# Mutating a minibinder against a predicted kinase

The target is a predicted kinase from Alphaproteobacteria, possibly just one domain of it.

Target sequence: MSLEKPTLHLVCGKIAAGKSSLTSALGKQPHTVVVVEDYWLAHLFPGEQNSLADYVRNATRLRDAMSGHLIDLLRSGLSVVLDFPANTPVIRAWMRSLFEEVRCGHQLHYLDVPDEVCKSRLSRRNSDGTHEFTVSDDDFALFTKHFVPPAPEEGFDVVLHRAYPPITLSQLRQARAGRG

Starting binder sequence: GPSRAVALFAAALYFGGMDEDSESDKELLKELNEAIKEEADDDEDEEEEKKKLFQRARKLMRDLR

In silico complex, binder last:
Amino acid sequence: MSLEKPTLHLVCGKIAAGKSSLTSALGKQPHTVVVVEDYWLAHLFPGEQNSLADYVRNATRLRDAMSGHLIDLLRSGLSVVLDFPANTPVIRAWMRSLFEEVRCGHQLHYLDVPDEVCKSRLSRRNSDGTHEFTVSDDDFALFTKHFVPPAPEEGFDVVLHRAYPPITLSQLRQARAGRG
Amino acid sequence: GPSRAVALFAAALYFGGMDEDSESDKELLKELNEAIKEEADDDEDEEEEKKKLFQRARKLMRDLR
């Protein structure tokens, strides 16, 4: 058995762009682990997430504590999917520090889905009737107001996703290679 | 849909890394504080209302993942 080069996967995109589907698909690859911020915060800080200040403090603590572990996973030959917010340059810079320290591969998956498609997915989700909140077009605008798409000067190896539905990693690699 | 305060908290969680020195983040925090004051009952403890709104925002963000 030959391991592919260990790769750190980062995922960014607007609300309802398909991030959960992509992280799930990536996590099914051999020798790949998914690390979910919300899971760790919930287990480490039960009853301690009562304000935005609490969240910022605890998320910072989580990232600091996990950096060495994530590096060890990558150095051990495992690929890692970070199910952490990656929607701003500050968070993406932290993620860069991990793969630069290891000198392994990385992929920043940018789900560049048109707003109307994201809104359509939210509309279907709202009509499902299983969610506490319906998310309006105004809510969507608020959530995406500060989304910062990855810029070329950030220097990531960006994998662009515009497919509906989400595609597999193999299909994604072929699509990226064909853009040449 | 969610109240304005809940939506603003959710937006802040969505970014995952607010910078208090950023002008856009300062504006978001200002809007959030204004929304909390508008939504608080005159008789309620503002800190307790903030906790309730934040917990609802966390639930919303988990639902939207």

Every structure here is computed rather than measured, as is every verdict on whether a mutation strengthens, weakens or preserves binding.

## Step 1: F9Y and A10N

In the binder's first helix, Phe9 rests against the target's Leu52 and Ala10 against its Phe143. The variant with F9Y and A10N has lower predicted affinity than the starting design, which remains the running best.

The model cannot place this variant on the target with confidence. Both mutations put polar groups against hydrophobic partners, which may be costly, but either could be responsible.

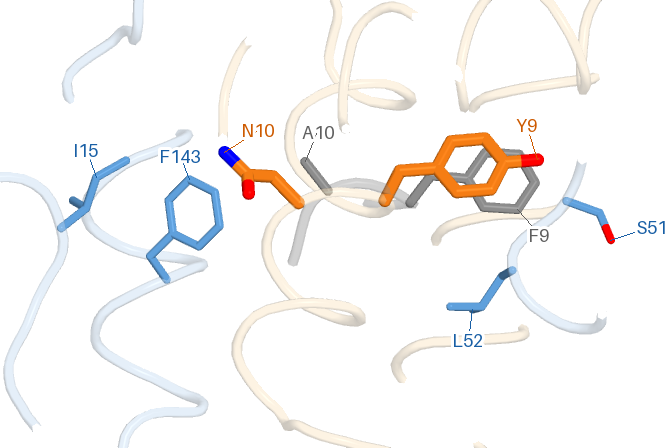
F9Y and A10N near the target's Leu52 and Phe143, with old side chains in gray, new ones in orange and target residues in blue. In every panel, a dashed line is a polar contact in that particular model; only those that persist from model to model count as bonds in the text.

## Step 2: Y14F and F15M

Further along helix 1, Tyr14 hydrogen-bonds to the target's Gly13 backbone and Asn87, and touches Lys14 and Ile15. The binder's Phe15 lies against the target's Thr88, His146 and Phe147. Computed for Y14F with F15M: tighter binding. Both enter the running best.

Phe14 loses the bond to Gly13 but meets the target's Ile15, Phe143, His146 and Phe147, and bonds to Asn87 through its own backbone. The binder's Met15 leans on His146. Without its hydroxyl, the ring at position 14 may settle better among the target's aromatics, though the flexible methionine could also help.

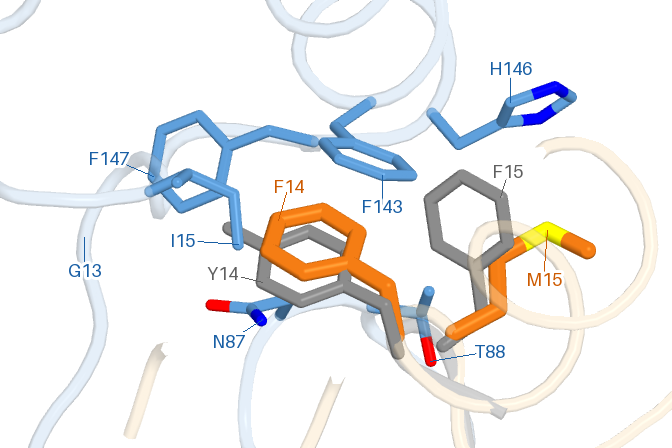
Y14F and F15M with the target's Ile15, Asn87, Phe143, His146 and Phe147.

## Step 3: F14M and Q55Y

This step replaces the newly placed Phe14, along with Gln55 in helix 3, which hydrogen-bonds to the target's Asn50 and the backbone of Gln49. The sequence containing F14M and Q55Y is predicted to bind more loosely, so it is set aside.

Met14 keeps only the target's Ile15 and Phe143, and the binder's Tyr55 finds no lasting partner. Methionine probably covers the aromatic patch less well than a flat ring, but the lost glutamine bonds could matter too.

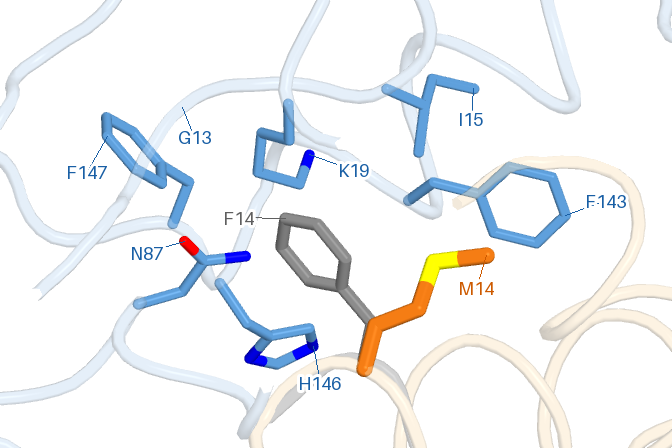
F14M with the target's Ile15, Asn87, Phe143 and Phe147.

## Step 4: K50F and R65Q

Lys50, in helix 3, has no consistent contact with the target. Arg65, the binder's last residue, forms a salt bridge with the target's Asp83 and a backbone hydrogen bond to Ser20. Here's what K50F and R65Q do in the model: they raise affinity. The running best takes both.

Phe50 lies along the target's Gln49, Asn50, Ser51 and Leu52. Gln65 gives up the salt bridge, while its backbone bonds to the target's Lys19 and Ser20. Turning an idle side chain into a broad packing surface is a plausible source of the gain, though neither mutation is tested alone.

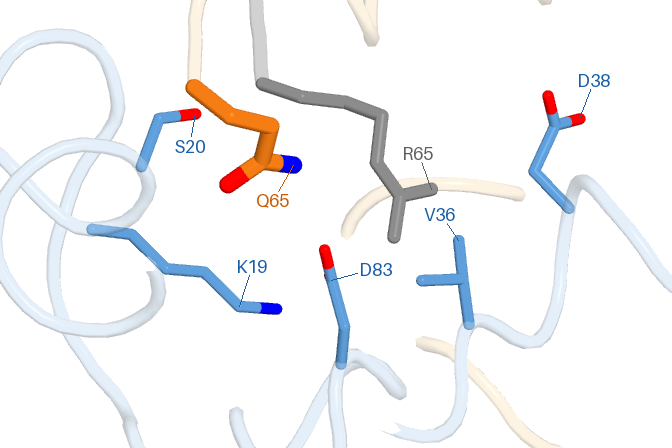
R65Q with the target's Lys19, Ser20 and Asp83.

## Step 5: M15H and K51E

The binder's Met15 now touches the target's Thr88 and His146, and Lys51 in helix 3 hydrogen-bonds to the target's Asn50. Here M15H and K51E keep predicted binding about steady, and the running best stands.

His15 hydrogen-bonds to the target's Asn87 and Phe143 backbone, and packs against His146 and Phe147. Meanwhile the binder's Phe14 loses Asn87 and Phe147, and Glu51 only grazes the target's Gln49. The histidine seems to take over its neighbor's partners, so gains and losses may cancel.

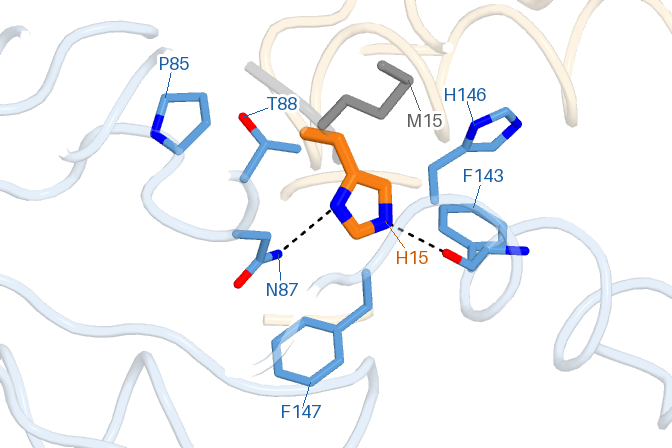
M15H with the target's Asn87, Thr88, His146 and Phe147.

## Step 6: L29I and Q65E

Leu29, in helix 2, packs against the target's Leu52 and Val56, while the binder's Gln65 holds the target's Lys19 and Ser20 through its backbone. The variant with L29I and Q65E has predicted affinity similar to the running best and is not kept.

Ile29 only brushes leucine's partners. Glu65 retains the Ser20 bond and touches Lys19, but brings its negative charge close to the target's Asp83. New contacts from the binder's Met18 to the target's Leu52 and Tyr55 may offset these drawbacks.

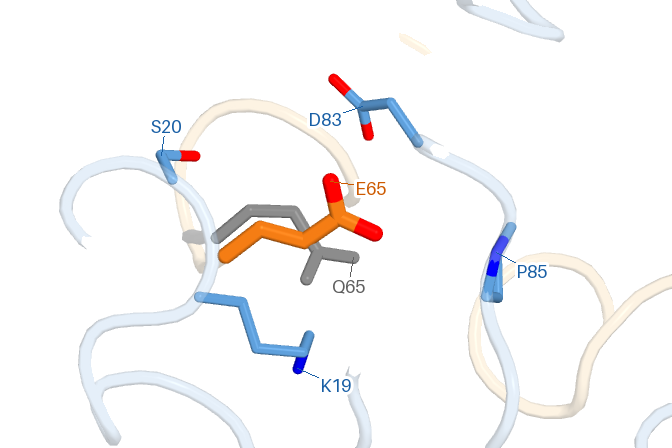
Q65E with the target's Lys19, Ser20 and Asp83.

## Step 7: A7L and M61I

Ala7, in helix 1, scarcely reaches the target's Asp139, Leu142 and Phe143. Met61, in helix 3, also touches that Phe143. Computed for A7L with M61I: tighter binding. Both are carried forward.

Leu7 packs against all three residues that alanine only skimmed, and Ile61 keeps the Phe143 contact. The likeliest reading is that leucine fills a gap beside a largely hydrophobic surface, although isoleucine may contribute.

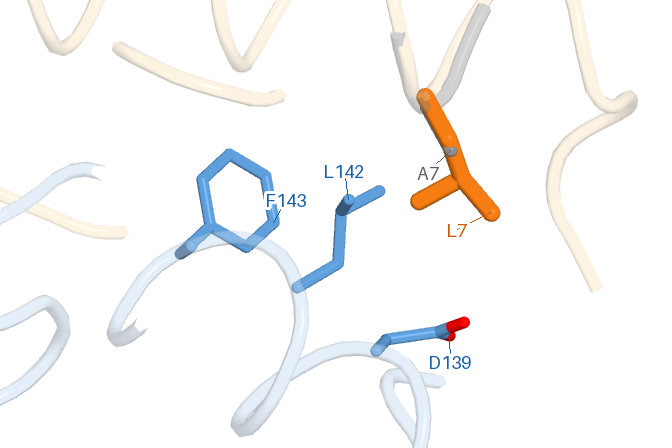
A7L with the target's Asp139, Leu142 and Phe143.

## Step 8: L7F and Q65A

The binder's Leu7 sits against the target's Asp139, Leu142 and Phe143, and Gln65 now hydrogen-bonds to the target's Lys19. The sequence containing L7F and Q65A is predicted to bind far more loosely, and it is dropped.

Phe7 keeps Asp139 and Phe143 but trades Leu142 for the target's Val135. Ala65 hardly touches Lys19 or Ser20. A rigid ring may be too bulky where leucine fits, or the binder's tail may need a longer polar residue. The modest contact changes don't fully explain so large a fall.

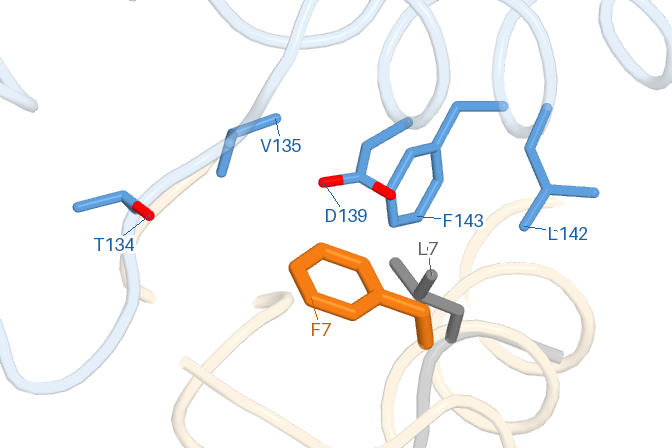
L7F with the target's Val135, Asp139, Leu142 and Phe143.

## Step 9: A11I and S22R

Ala11, one helical turn from Leu7, touches the target's Phe143. Ser22, in the loop after helix 1, has no regular partner on the target. Here's what A11I and S22R are predicted to do: they raise affinity. Both join the running best.

Ile11 spans the target's Leu142, Phe143 and His146, although the binder's Phe14 lets go of His146. Arg22 reaches the target's Val90. A larger aliphatic side chain probably buries more of this hydrophobic face, and arginine's long stem may add packing of its own.

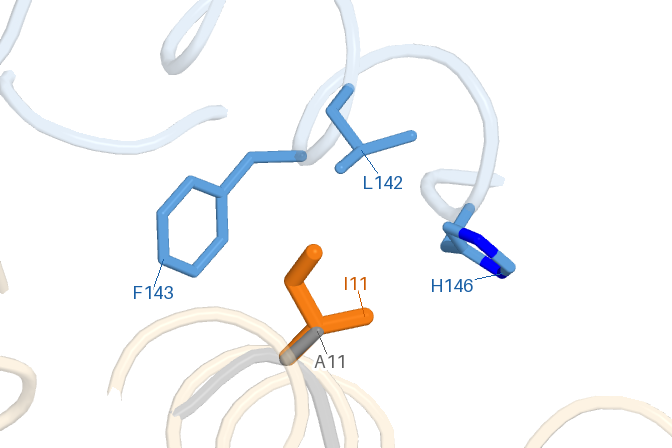
A11I with the target's Leu142, Phe143 and His146.

## Step 10: M18Q and F50L

The binder's Met18, in a loop, lightly touches the target's Val56, Thr60 and Arg63. Phe50 covers the target's stretch from Gln49 to Leu52. Here M18Q and F50L lower predicted binding, so neither is kept.

Gln18 just skims Thr60, and Leu50 retains only a faint contact with Asn50. The binder's Lys51 also loses its hydrogen bond to that asparagine. Since Met18 made so little contact, losing the ring is the more likely cause. This stretch seems to suit a broad aromatic better than leucine or lysine.

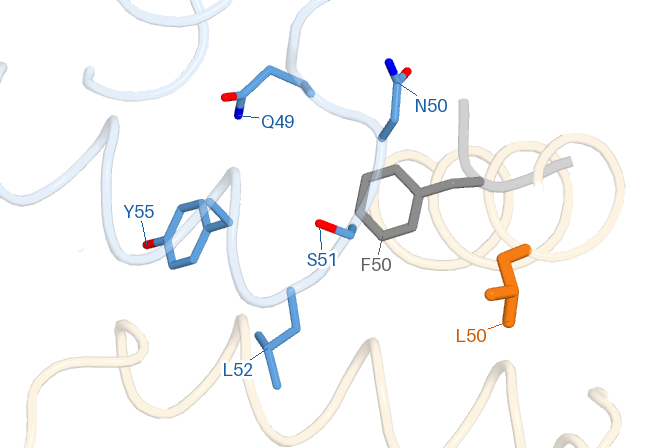
F50L with the target's Gln49, Asn50, Ser51 and Leu52.

## Step 11: G1S and D63Q

Gly1, at the binder's tip, grazes the target's Phe133 and Thr134. Asp63, late in helix 3, forms a salt bridge with the target's Arg125. The variant with G1S and D63Q has predicted affinity close to that of the running best, which stays in place.

Ser1 remains marginal. Gln63 touches the target's His131, bonds to the Phe133 backbone and uses its own backbone to bond to Arg125. The binder's Lys59 also pairs with the target's Glu132. These contacts may make up for the lost bridge to Arg125.

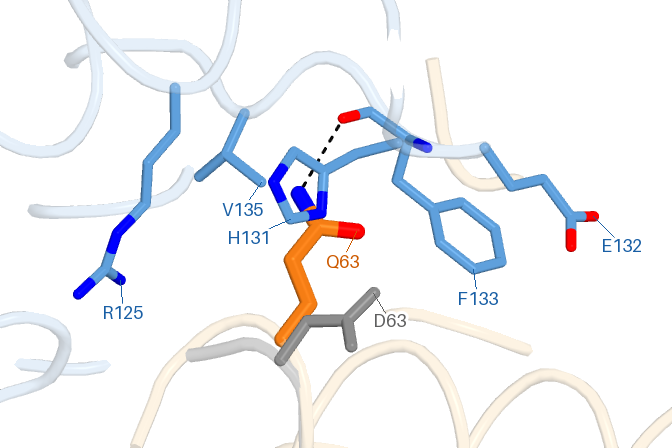
D63Q with the target's Arg125, His131, Glu132 and Phe133.

## Step 12: E47A and D63Q

Glu47, in helix 3, rests against the target's Asn50, and the running best still has Asp63 paired with the target's Arg125. Computed for E47A with D63Q: essentially unaltered binding. Neither is adopted.

Ala47 still touches Asn50, suggesting that this contact doesn't need a carboxylate. Gln63 makes much the same contacts as in step 11, further evidence that the Arg125 salt bridge is replaceable.

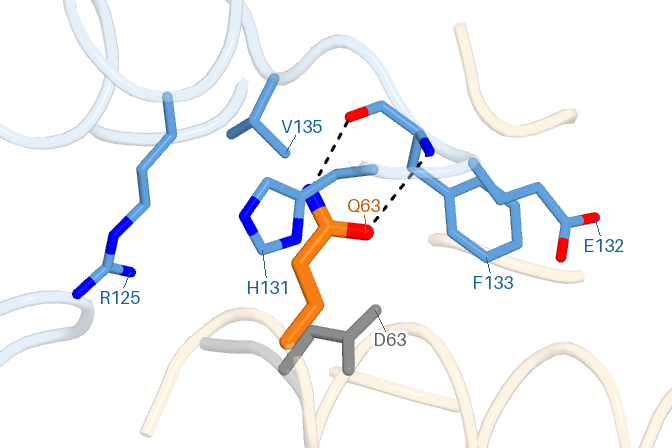
D63Q alongside the target's Arg125, His131 and Phe133.

## Step 13: E47A and K51R

Both binder residues face the target's Asn50, Glu47 by packing and Lys51 through a hydrogen bond. The sequence containing E47A and K51R is predicted to bind about as tightly as the running best, which is retained.

Ala47 preserves the packing and Arg51 the hydrogen bond. Arginine and lysine are both long, positively charged donors, so the target probably sees little difference.

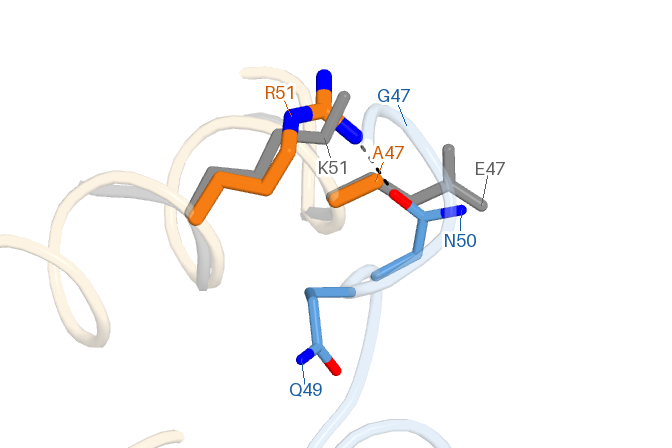
K51R and E47A with the target's Gln49 and Asn50.

## Step 14: P2V and D63Y

Pro2, near the binder's N-terminus, lies against the target's Phe133, and Asp63 pairs with the target's Arg125. Here's what P2V and D63Y do in the model: they leave affinity about unchanged. The running best stays the same.

Tyr63 packs against the target's Arg125, His131, Phe133 and Val135, and hydrogen-bonds to Asn126. However, Val2 only brushes Phe133, the binder's Val6 loses it, and the binder's Leu64 loses Arg125. As in step 5, a new ring may be redistributing contacts without adding grip.

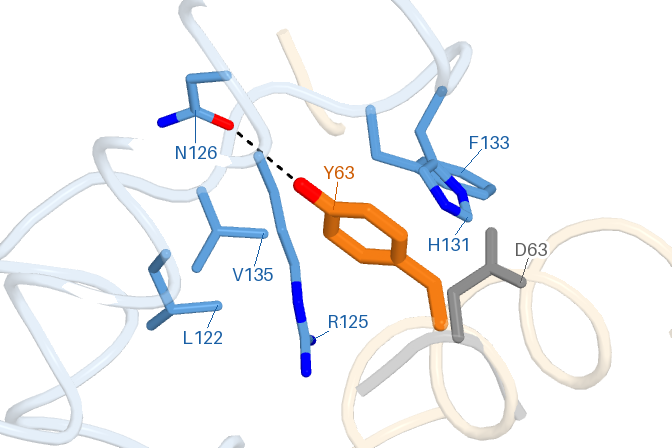
D63Y with the target's Arg125, Asn126, His131, Phe133 and Val135.

## Step 15: G1S and L32I

The binder's Gly1 sits loosely by the target's Phe133 and Thr134, while Leu32 in helix 2 packs against the target's Leu52. Here G1S and L32I hold predicted binding roughly steady and are not carried forward.

Ile32 keeps the Leu52 contact, as one might expect of a similar hydrophobic side chain. Ser1 gains a backbone hydrogen bond to Thr134, but a bond at a presumably mobile chain end may be worth little.

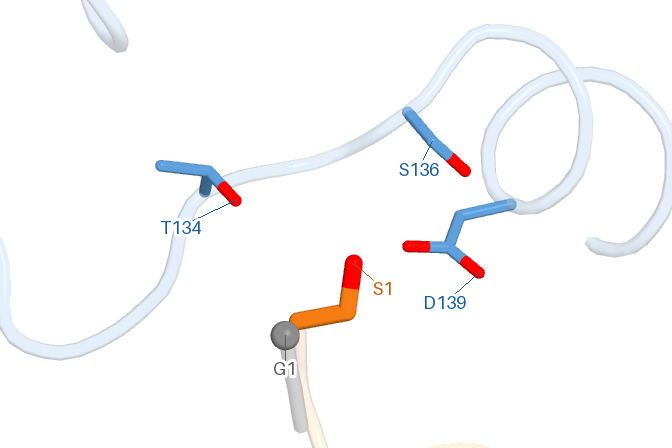
G1S with the target's Thr134, Ser136 and Asp139.

## Step 16: F9D and D63V

The binder's Phe9 now packs against the target's Leu52 and Tyr55, and Asp63 bridges to the target's Arg125. The variant with F9D and D63V has far lower predicted affinity than the running best and is discarded.

No reliable bound arrangement emerges. Position 63 tolerates glutamine and tyrosine, so suspicion falls on Asp9, which puts a charge where a hydrophobic ring was. That fits step 1, where a polar change at position 9 also accompanies an uncertain complex. Still, valine is a poor helix former and may share the blame.

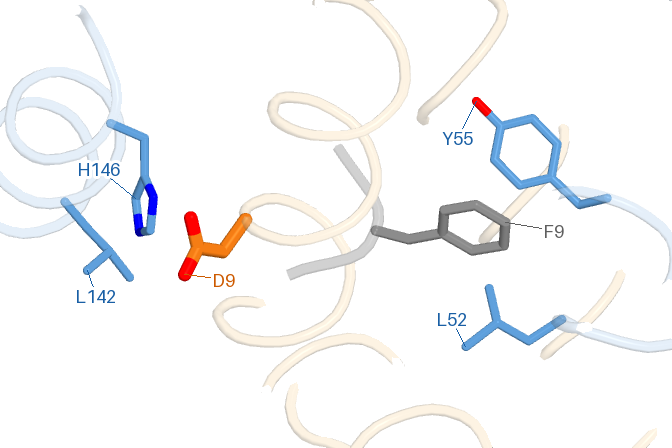
F9D, laid onto the earlier design's pose, with the target's Leu52 and Tyr55.

## Step 17: K51R and R62Y

In helix 3, Lys51 hydrogen-bonds to the target's Asn50, and Arg62 forms a salt bridge with the target's Asp38. Computed for K51R with R62Y: about the same binding. Neither is adopted.

Arg51 again keeps the hydrogen bond, while Tyr62 makes no stable contact. The lost salt bridge appears to cost little, perhaps because the binder's Arg58 also pairs with Asp38 in the running best.

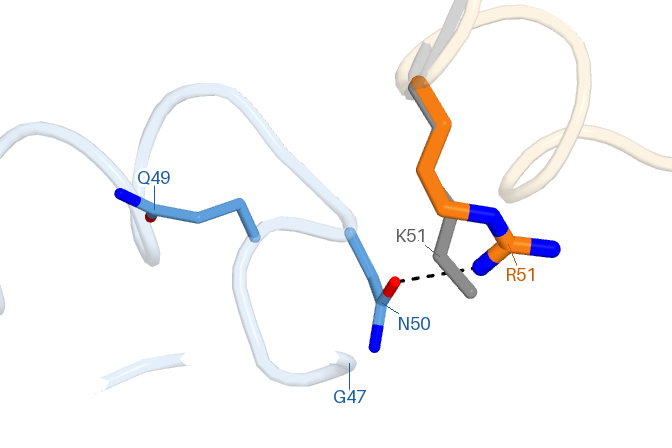
K51R with the target's Gln49 and Asn50.

## What this target wants from a binder

The best design overall comes from step 9 and carries A7L, A11I, Y14F, F15M, S22R, K50F, M61I and R65Q. It is predicted to bind far better than the starting design, with a confidently modelled interface.

Final binder sequence: GPSRAVLLFAIALFMGGMDEDRESDKELLKELNEAIKEEADDDEDEEEEFKKLFQRARKLIRDLQ

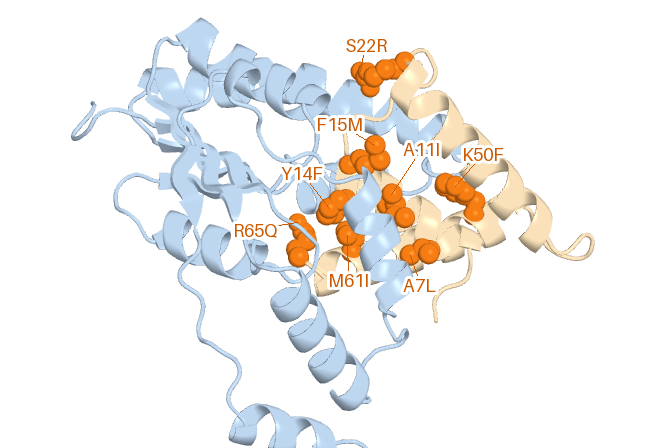
The final complex, with the target in pale blue, the binder in pale orange and side chains that differ from the start as orange spheres.

The predictions favor hydrophobic coverage of two areas, though all mutations come in pairs and individual credit is an inference. One area centers on the target's Phe143, which the binder's Leu7, Ala10, Ile11, Phe14, Ile61 and Leu64 all touch. Medium-sized aliphatic side chains look best at binder positions 7 and 11, and phenylalanine at 14, where it also reaches the target's Ile15 and Phe147.

The other area runs from the target's Gln49 to Tyr55. Here the models favor phenylalanine at binder positions 9 and 50, supported by Leu13 and Phe54, with helix 2's Leu29, Leu32 and Ile36 gathered around the target's Leu52.

The edges look more forgiving. Binder positions 1, 47, 51, 62 and 63 accept substitutions with little predicted change, even when the salt bridge at 62 or 63 is lost.

The predictions argue against polar or charged residues at binder positions 9 and 10, and against giving up the rings at 14 and 50. They also warn against combining phenylalanine at 7 with alanine at 65.